# Reading mutations in a nanobody against a VRR-NUC domain-containing protein

Target, a VRR-NUC domain-containing protein: MRESDIQKKAMVALTKAGCKVFRANAGKFLSLDGQHVIQGLPNGFFDLFGFRVSDHQMFFIEMKTKKGRPRESQKRFHEMLTSCGVIHGIARSPEDAVKIVREELIGYGF

Starting nanobody, numbered sequentially along its chain: QVQLVESGGGLVQVGGSLRLSCVVSGSIKDLPKVGWYRQAPGKRREMVADINGFDVTNYAGSVKGRFTISRDNAKKTSYLQMNNVKPEDTGVYYCRLRGTASYWGQGTQVTVSS

Modelled complex:
Amino acid sequence: MRESDIQKKAMVALTKAGCKVFRANAGKFLSLDGQHVIQGLPNGFFDLFGFRVSDHQMFFIEMKTKKGRPRESQKRFHEMLTSCGVIHGIARSPEDAVKIVREELIGYGF
Amino acid sequence: QVQLVESGGGLVQVGGSLRLSCVVSGSIKDLPKVGWYRQAPGKRREMVADINGFDVTNYAGSVKGRFTISRDNAKKTSYLQMNNVKPEDTGVYYCRLRGTASYWGQGTQVTVSS
């Protein structure tokens, strides 16, 4: 199963679990007229972020295939989130994504 | 192989004070978020206080101003100072570590006598 398929299913599962979840766009982009470089979210930002509706706790989830490893910039993002006590982790399945949020895990999969 | 052991529970008179300790042992680098929860007889377990790696604290409204959570990262220990205790503070107090997994201690009984 491709990472994008797992990500789509994870977003559905998180929504069903009572979350609002969004895909993050990191890196640099060109404006529509091609004249400007637009800086998006910083490199290392995780694929998915959102909050639980019941208590507004934020979460950040990096999607990976079974073989995928976090990049160095993602490890730095994880370290920052850990020091701040923010729910986050690597999900390799929709079930992982829901587990990270429900168990309020900090650094799952790192 | 992470273990949490609570201590310091017991009998305390209304208006008194008690200090709980939670020692974390095993293969763990950091204490990303340590919390104290309690469960009174016939009630659900509820959050009492937690503290993160920047010493930012949160308290349940029912204990705010009376309880203080702290930690000693070198000793891998969290403390819950309970002041001006009330009968409703009676229950089993559990330490929780939120990290790559969620870990719980076995609990320590606090009984507030009138």

All structures and outcomes here came from computational prediction, not from experiments.

## 1. Gly53 and Ala101

This variant gave the nanobody asparagine in place of Gly53 (CDR2) and valine in place of Ala101 (CDR3). The old residues only grazed target Ser83 and Leu105, respectively. The modelled interaction got weaker, and no reliable binding arrangement emerged. Either larger side chain may have crowded the interface.

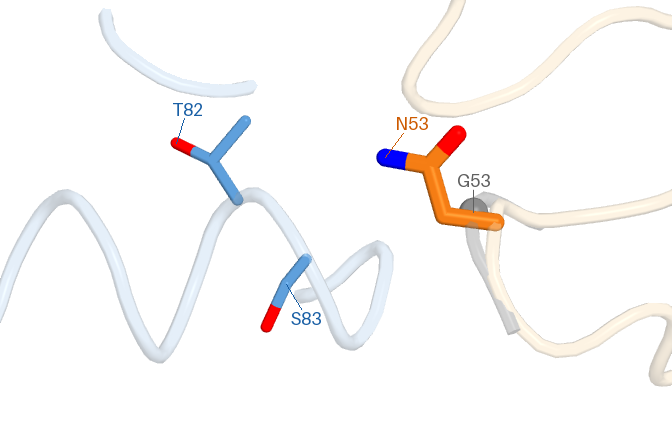
Asparagine in place of Gly53 near target Thr82 and Ser83, with old side chains gray, new ones orange and target residues blue. Throughout, dashed lines are the polar contacts of just the one model drawn; some don't hold up in repeat predictions, and the text doesn't count them.

## 2. Gly53 and Gly99

Tyrosine went in place of Gly53, beside target Ser83, and valine in place of Gly99 (CDR3), whose backbone hydrogen-bonded to that of target Ile106. Predicted affinity fell sharply, leaving the nanobody's placement uncertain. Glycine permits unusual backbone shapes, but neither mutation could be blamed individually.

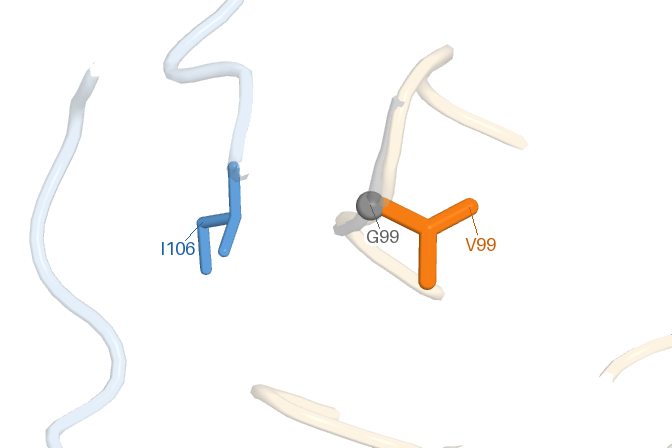
Valine in place of Gly99, with target Ile106.

## 3. Arg96

Threonine was tried in place of Arg96 (CDR3), which formed a salt bridge with target Glu104 and a hydrogen bond to the target's Glu103 backbone. Computed binding dropped steeply, with no dependable complex. Short, neutral threonine probably could not replace these interactions.

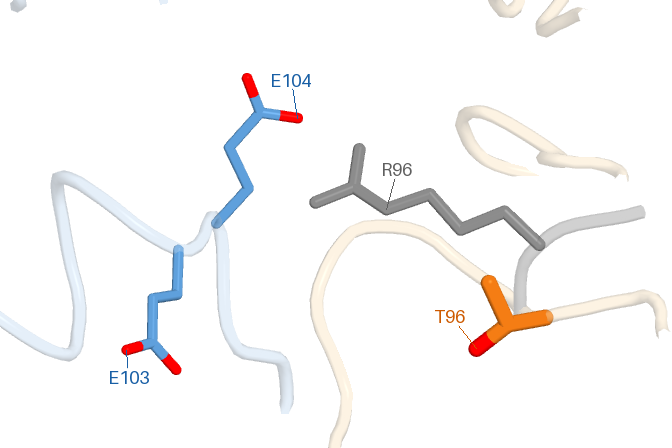
Threonine in place of Arg96, with target Glu103 and Glu104.

## 4. Gly99

This variant had tyrosine in place of Gly99, a backbone partner of target Ile106. The calculation disfavored it and could not place it reliably. A bulky ring may fit poorly where the backbones meet.

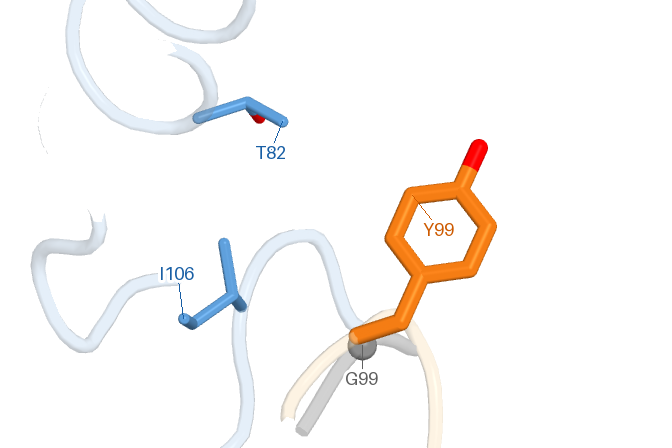
Tyrosine in place of Gly99, with target Thr82 and Ile106.

## 5. Arg98

Histidine went in place of Arg98 (CDR3). The arginine lay against target Glu104 and Ile106, and held Glu104 through a salt bridge and a hydrogen bond to its backbone. Predicted affinity was essentially unchanged, and the parent stayed.

His98 hydrogen-bonded to the backbone of target Glu103 and Glu104 and still rested on Glu104, while binder Lys33 gained a salt bridge to that glutamate. Binder Pro32 lost contact with target Thr82, as did binder Asn52 with target Cys84. Gains and losses apparently balanced.

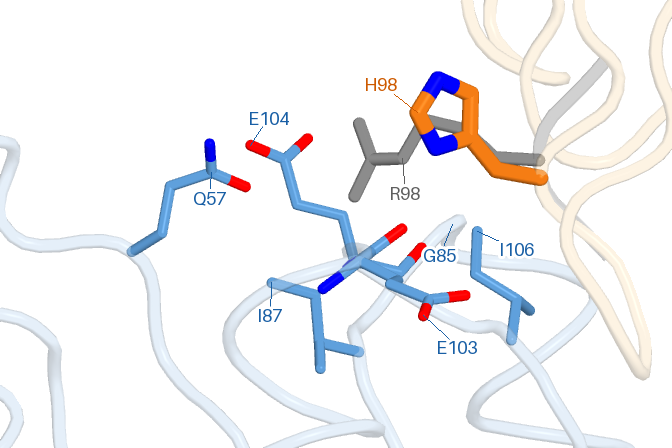
Histidine in place of Arg98, with target residues including Glu103, Glu104 and Ile106.

## 6. Arg98

Leucine in place of Arg98 put a hydrocarbon side chain where arginine had met target Glu104 and Ile106. The modelled interaction became much weaker, and the docking was unresolved. Leucine's side chain cannot hydrogen-bond, which likely mattered beside a glutamate.

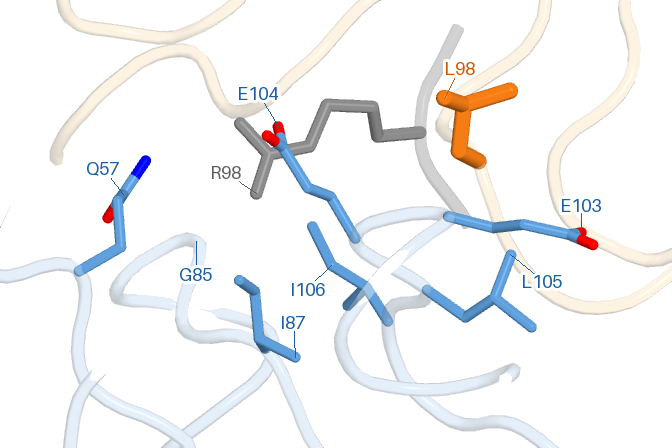
Leucine in place of Arg98, with target residues including Glu104 and Ile106.

## 7. Arg98

Lysine in place of Arg98 kept the positive charge that had paired with target Glu104. Computed binding went down, without a trustworthy structure. Charge alone seemed insufficient; arginine and histidine share a flat, hydrogen-bonding group that lysine lacks.

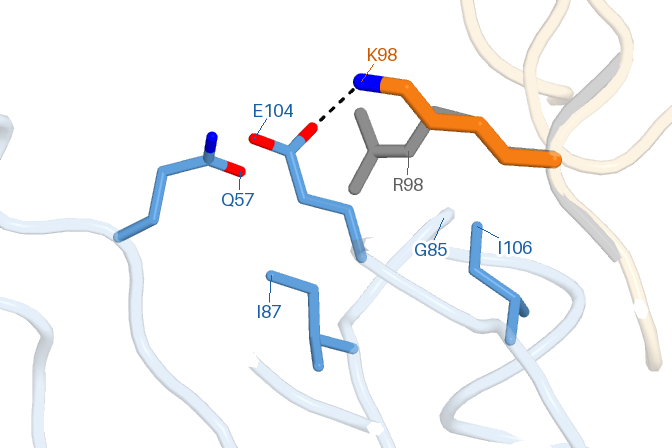
Lysine in place of Arg98, with target residues including Glu104 and Ile106.

## 8. Thr100

Alanine went in place of Thr100 (CDR3), which rested on target Gly107 and shared a backbone hydrogen bond with target Ile106. Predicted affinity fell, and the binding geometry became uncertain. Threonine's branched side chain may have supplied packing and helped keep the backbone extended.

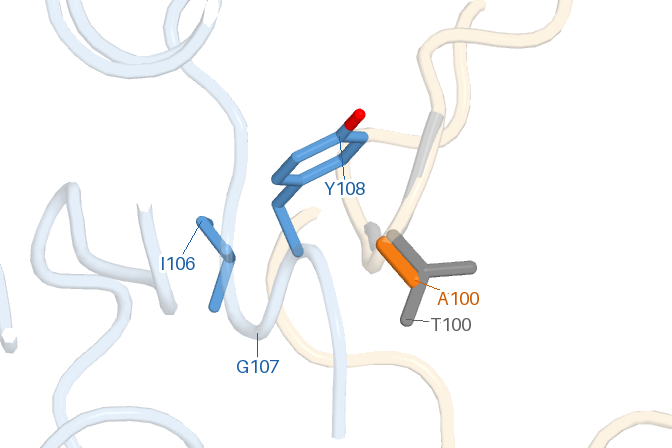
Alanine in place of Thr100, with target Ile106, Gly107 and Tyr108.

## 9. Arg96

Tyrosine was tried in place of Arg96, the partner of target Glu103 and Glu104. This variant was disfavored by the calculation and lacked a dependable placement. Tyrosine can donate a hydrogen bond, but presumably could not make up for the salt bridge.

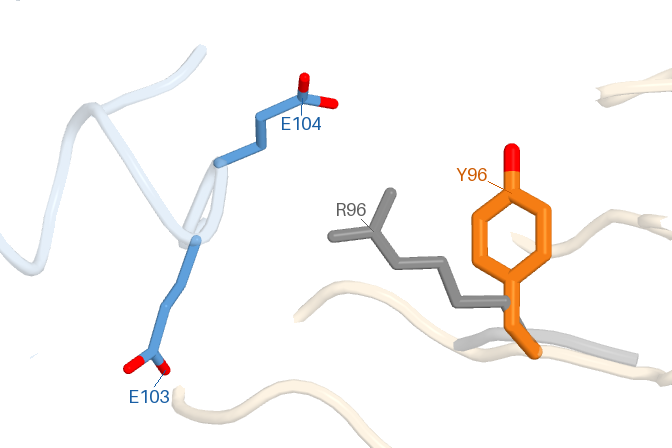
Tyrosine in place of Arg96, with target Glu103 and Glu104.

## 10. Val34

Leucine went in place of Val34 (CDR1), which had no consistent contact with the target. The modelled interaction got stronger, and this variant became the parent. Leu34 made no lasting contact either, so contacts did not explain the gain; altered packing within the nanobody was one possibility.

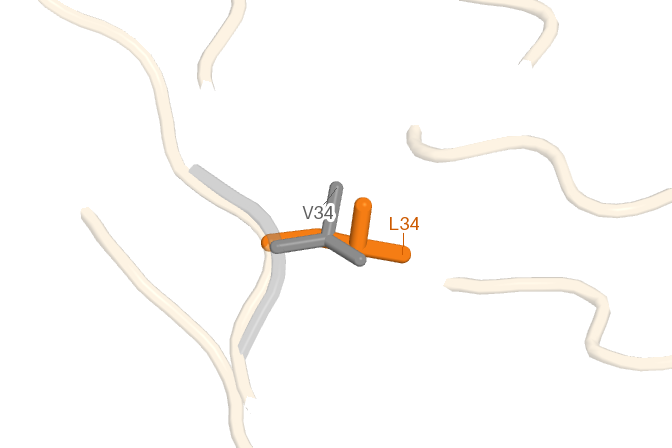
Leucine in place of Val34, with no target residue close enough to draw.

## 11. Arg96

Lysine in place of Arg96 preserved the charge facing target Glu103 and Glu104. Predicted affinity fell a long way, and no reliable complex was found. Arginine's broad guanidinium group may engage a backbone carbonyl and a carboxylate together more readily than lysine's amine can.

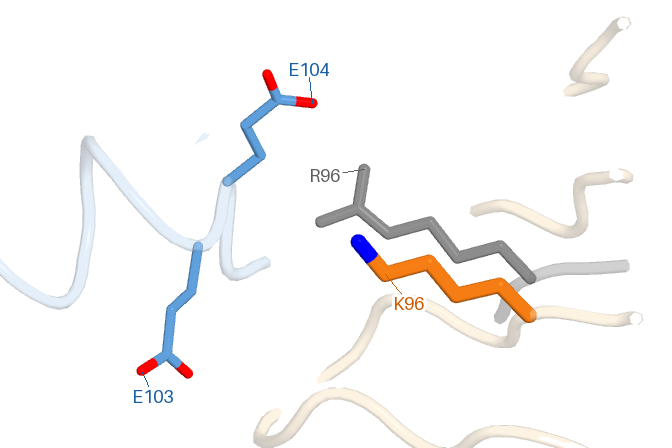
Lysine in place of Arg96, with target Glu103 and Glu104.

## 12. Phe54 and Gly99

This variant combined leucine in place of Phe54 (CDR2), which lay against target Ser83, with threonine in place of Gly99, backbone-bonded to target Ile106. Computed binding went up greatly, and both mutations passed into the parent.

Each new residue kept its predecessor's contact. Elsewhere, binder Lys33 now touched target Ile106, and binder Thr100 touched target Tyr108. The loops may have seated more closely, but neither mutation was tested alone.

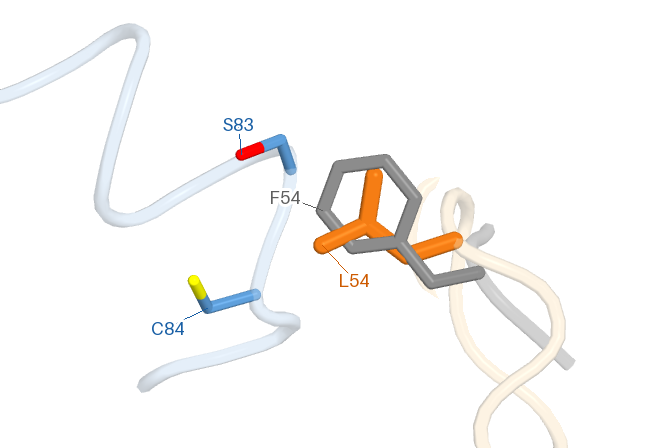
Leucine in place of Phe54, with target Ser83 and Cys84.

## 13. Leu54 and Arg96

Tyrosine went in place of Leu54, next to target Ser83, and valine in place of Arg96, bonded to target Glu103 and Glu104. The modelled interaction weakened.

Tyr54 covered target Ser83 and Cys84, but Val96 made no persistent contact. Binder Arg98 switched its hydrogen bond from the target's Glu104 backbone to that of Glu103, which binder Ser102 also reached. Binder Lys33 left target Ile106 and hydrogen-bonded to target Gln57, while binder Thr100 lost target Tyr108. Losing Arg96 was a plausible cause, though Tyr54 may have contributed.

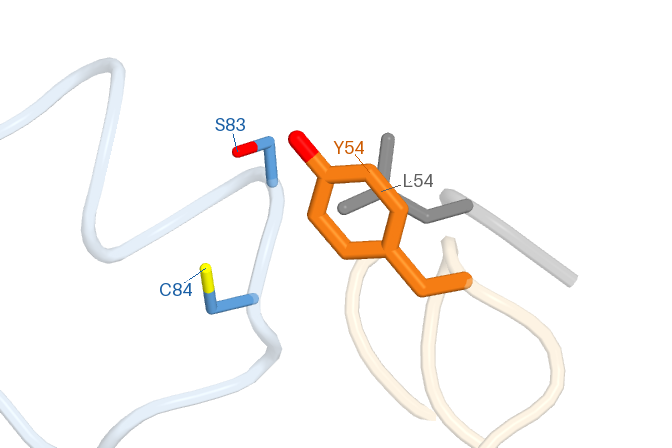
Tyrosine in place of Leu54, with target Ser83 and Cys84.

## 14. Arg98

Glycine in place of Arg98 removed a side chain that lay against target Glu104 and Ile106 and hydrogen-bonded to the Glu104 backbone. The calculation strongly disfavored it and left the docking in doubt. Lost packing, lost polar contact and a looser loop could all have contributed.

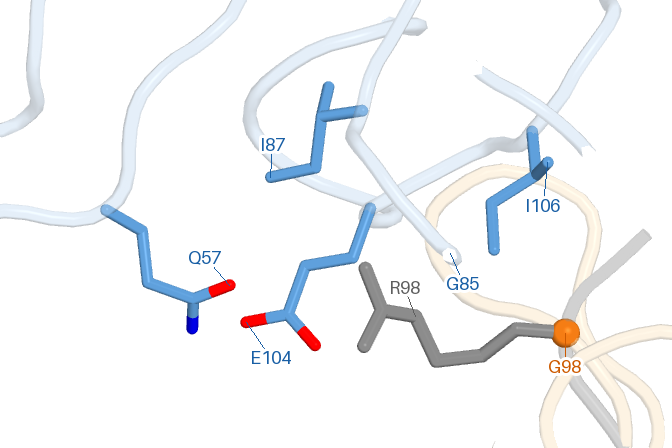
Glycine in place of Arg98, laid onto the parent's pose, with target residues including Glu104 and Ile106.

## 15. Thr99

Glutamate was tried in place of Thr99, whose backbone paired with target Ile106. Predicted affinity fell. The backbone hydrogen bond survived, so contacts offered no explanation, although a negative charge may be unwelcome near this acidic stretch of the target.

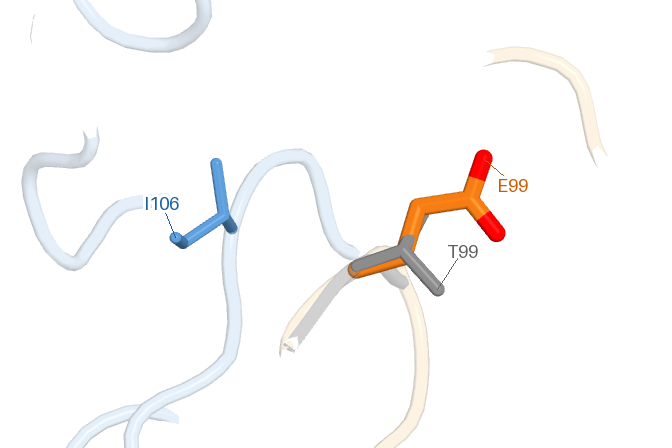
Glutamate in place of Thr99, with target Ile106.

## 16. Pro32

Alanine went in place of Pro32 (CDR1), which sat against target Thr82 and Ile106. Computed binding went up, making this the new parent. Ala32 retained only Ile106, and binder Thr100 lost its contact with target Tyr108. These losses did not account for the gain; perhaps removing proline's ring let CDR1 relax.

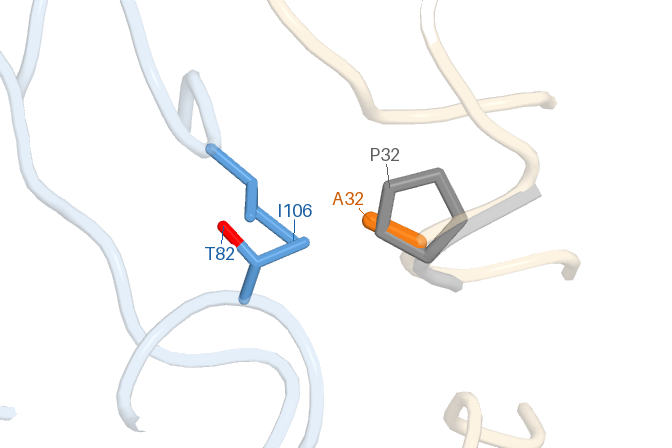
Alanine in place of Pro32, with target Thr82 and Ile106.

## 17. Ala101

This variant had glycine in place of Ala101, which just brushed target Leu105. The modelled interaction held about steady, and the parent was retained. Gly101 made similarly faint contact, suggesting that the methyl group contributed little.

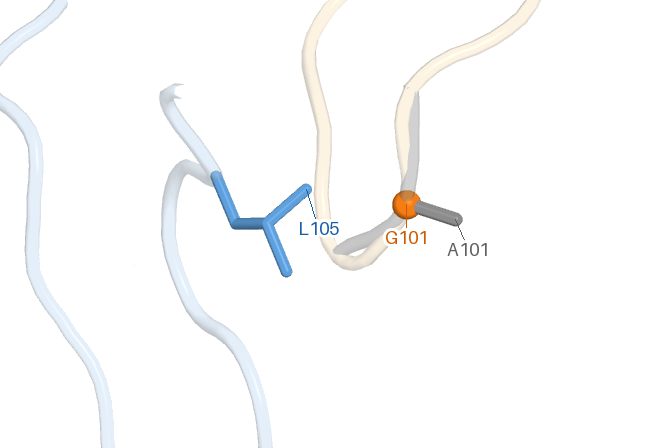
Glycine in place of Ala101, with target Leu105.

## 18. Ala32 and Arg98

Valine went in place of Ala32, which touched target Ile106, and asparagine in place of Arg98, which also touched Ile106 and was bonded to target Glu104. Predicted affinity fell sharply.

Val32 contacted target Thr82 and Ile106. Asn98 kept Ile106 and hydrogen-bonded to the target's Glu103 and Glu104 backbone, but lost the salt bridge and packing with Glu104. Binder Thr100 regained target Tyr108, while binder Lys29 lost its hydrogen bond to the target's Phe110 backbone. Weaker engagement of Glu104 may have mattered, but the mutations' effects could not be separated.

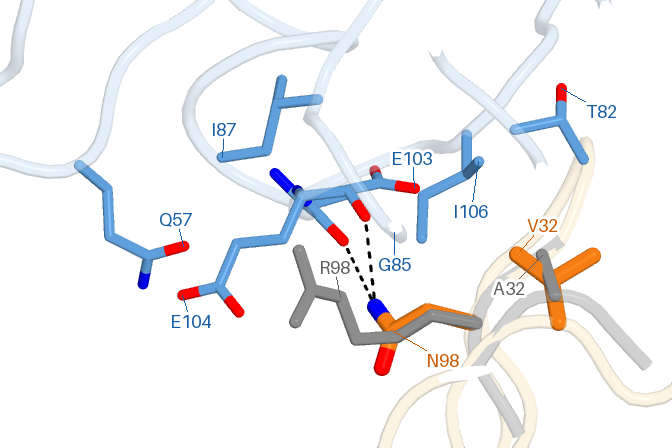
Asparagine in place of Arg98 and valine in place of Ala32, with target residues including Thr82, Glu104 and Ile106.

## What the predictions favored

The best design was variant 16, carrying Ala32, Leu34, Leu54 and Thr99. Its interface was modelled with confidence, and its predicted binding was far stronger than the starting nanobody's.

Final sequence: QVQLVESGGGLVQVGGSLRLSCVVSGSIKDLAKLGWYRQAPGKRREMVADINGLDVTNYAGSVKGRFTISRDNAKKTSYLQMNNVKPEDTGVYYCRLRTTASYWGQGTQVTVSS

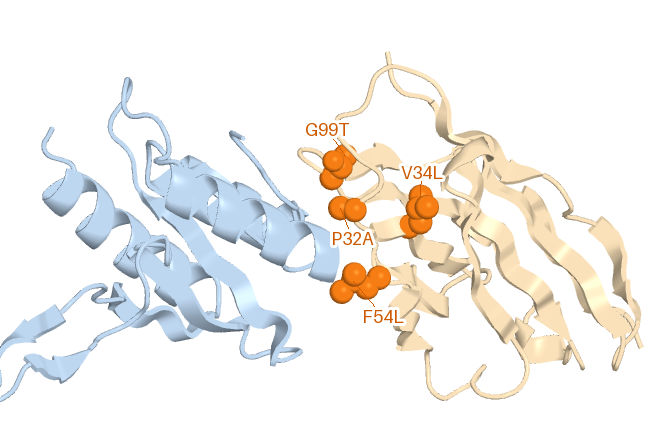
The final complex, with the target pale blue, the nanobody pale orange and side chains that differ from the start as orange spheres.

The predictions favored a CDR3 anchored on the target's Glu103 to Gly107 stretch. Binder Arg96 and Arg98 both formed salt bridges with target Glu104 and hydrogen-bonded to the target backbone. Every variant lacking Arg96 was disfavored, and only histidine matched arginine at 98. Binder Thr99 and Thr100 paired with the backbone of target Ile106.

Around this anchor, binder Ala32 and Lys33 packed against target Ile106, and binder Lys29 bonded to the target's Phe110 backbone. In CDR2, Asn52 hydrogen-bonded to the backbone of target Cys84, while Leu54 covered target Ser83 and Cys84. The calculation preferred alanine to proline at binder position 32 and leucine to valine at 34; Leu54 and Thr99 were supported as a pair.

The predictions argued against lysine as a stand-in for either arginine, tyrosine or glutamate at binder position 99, and alanine at 100. Enlarging binder Gly53 was also disfavored, though it was only tried alongside other mutations.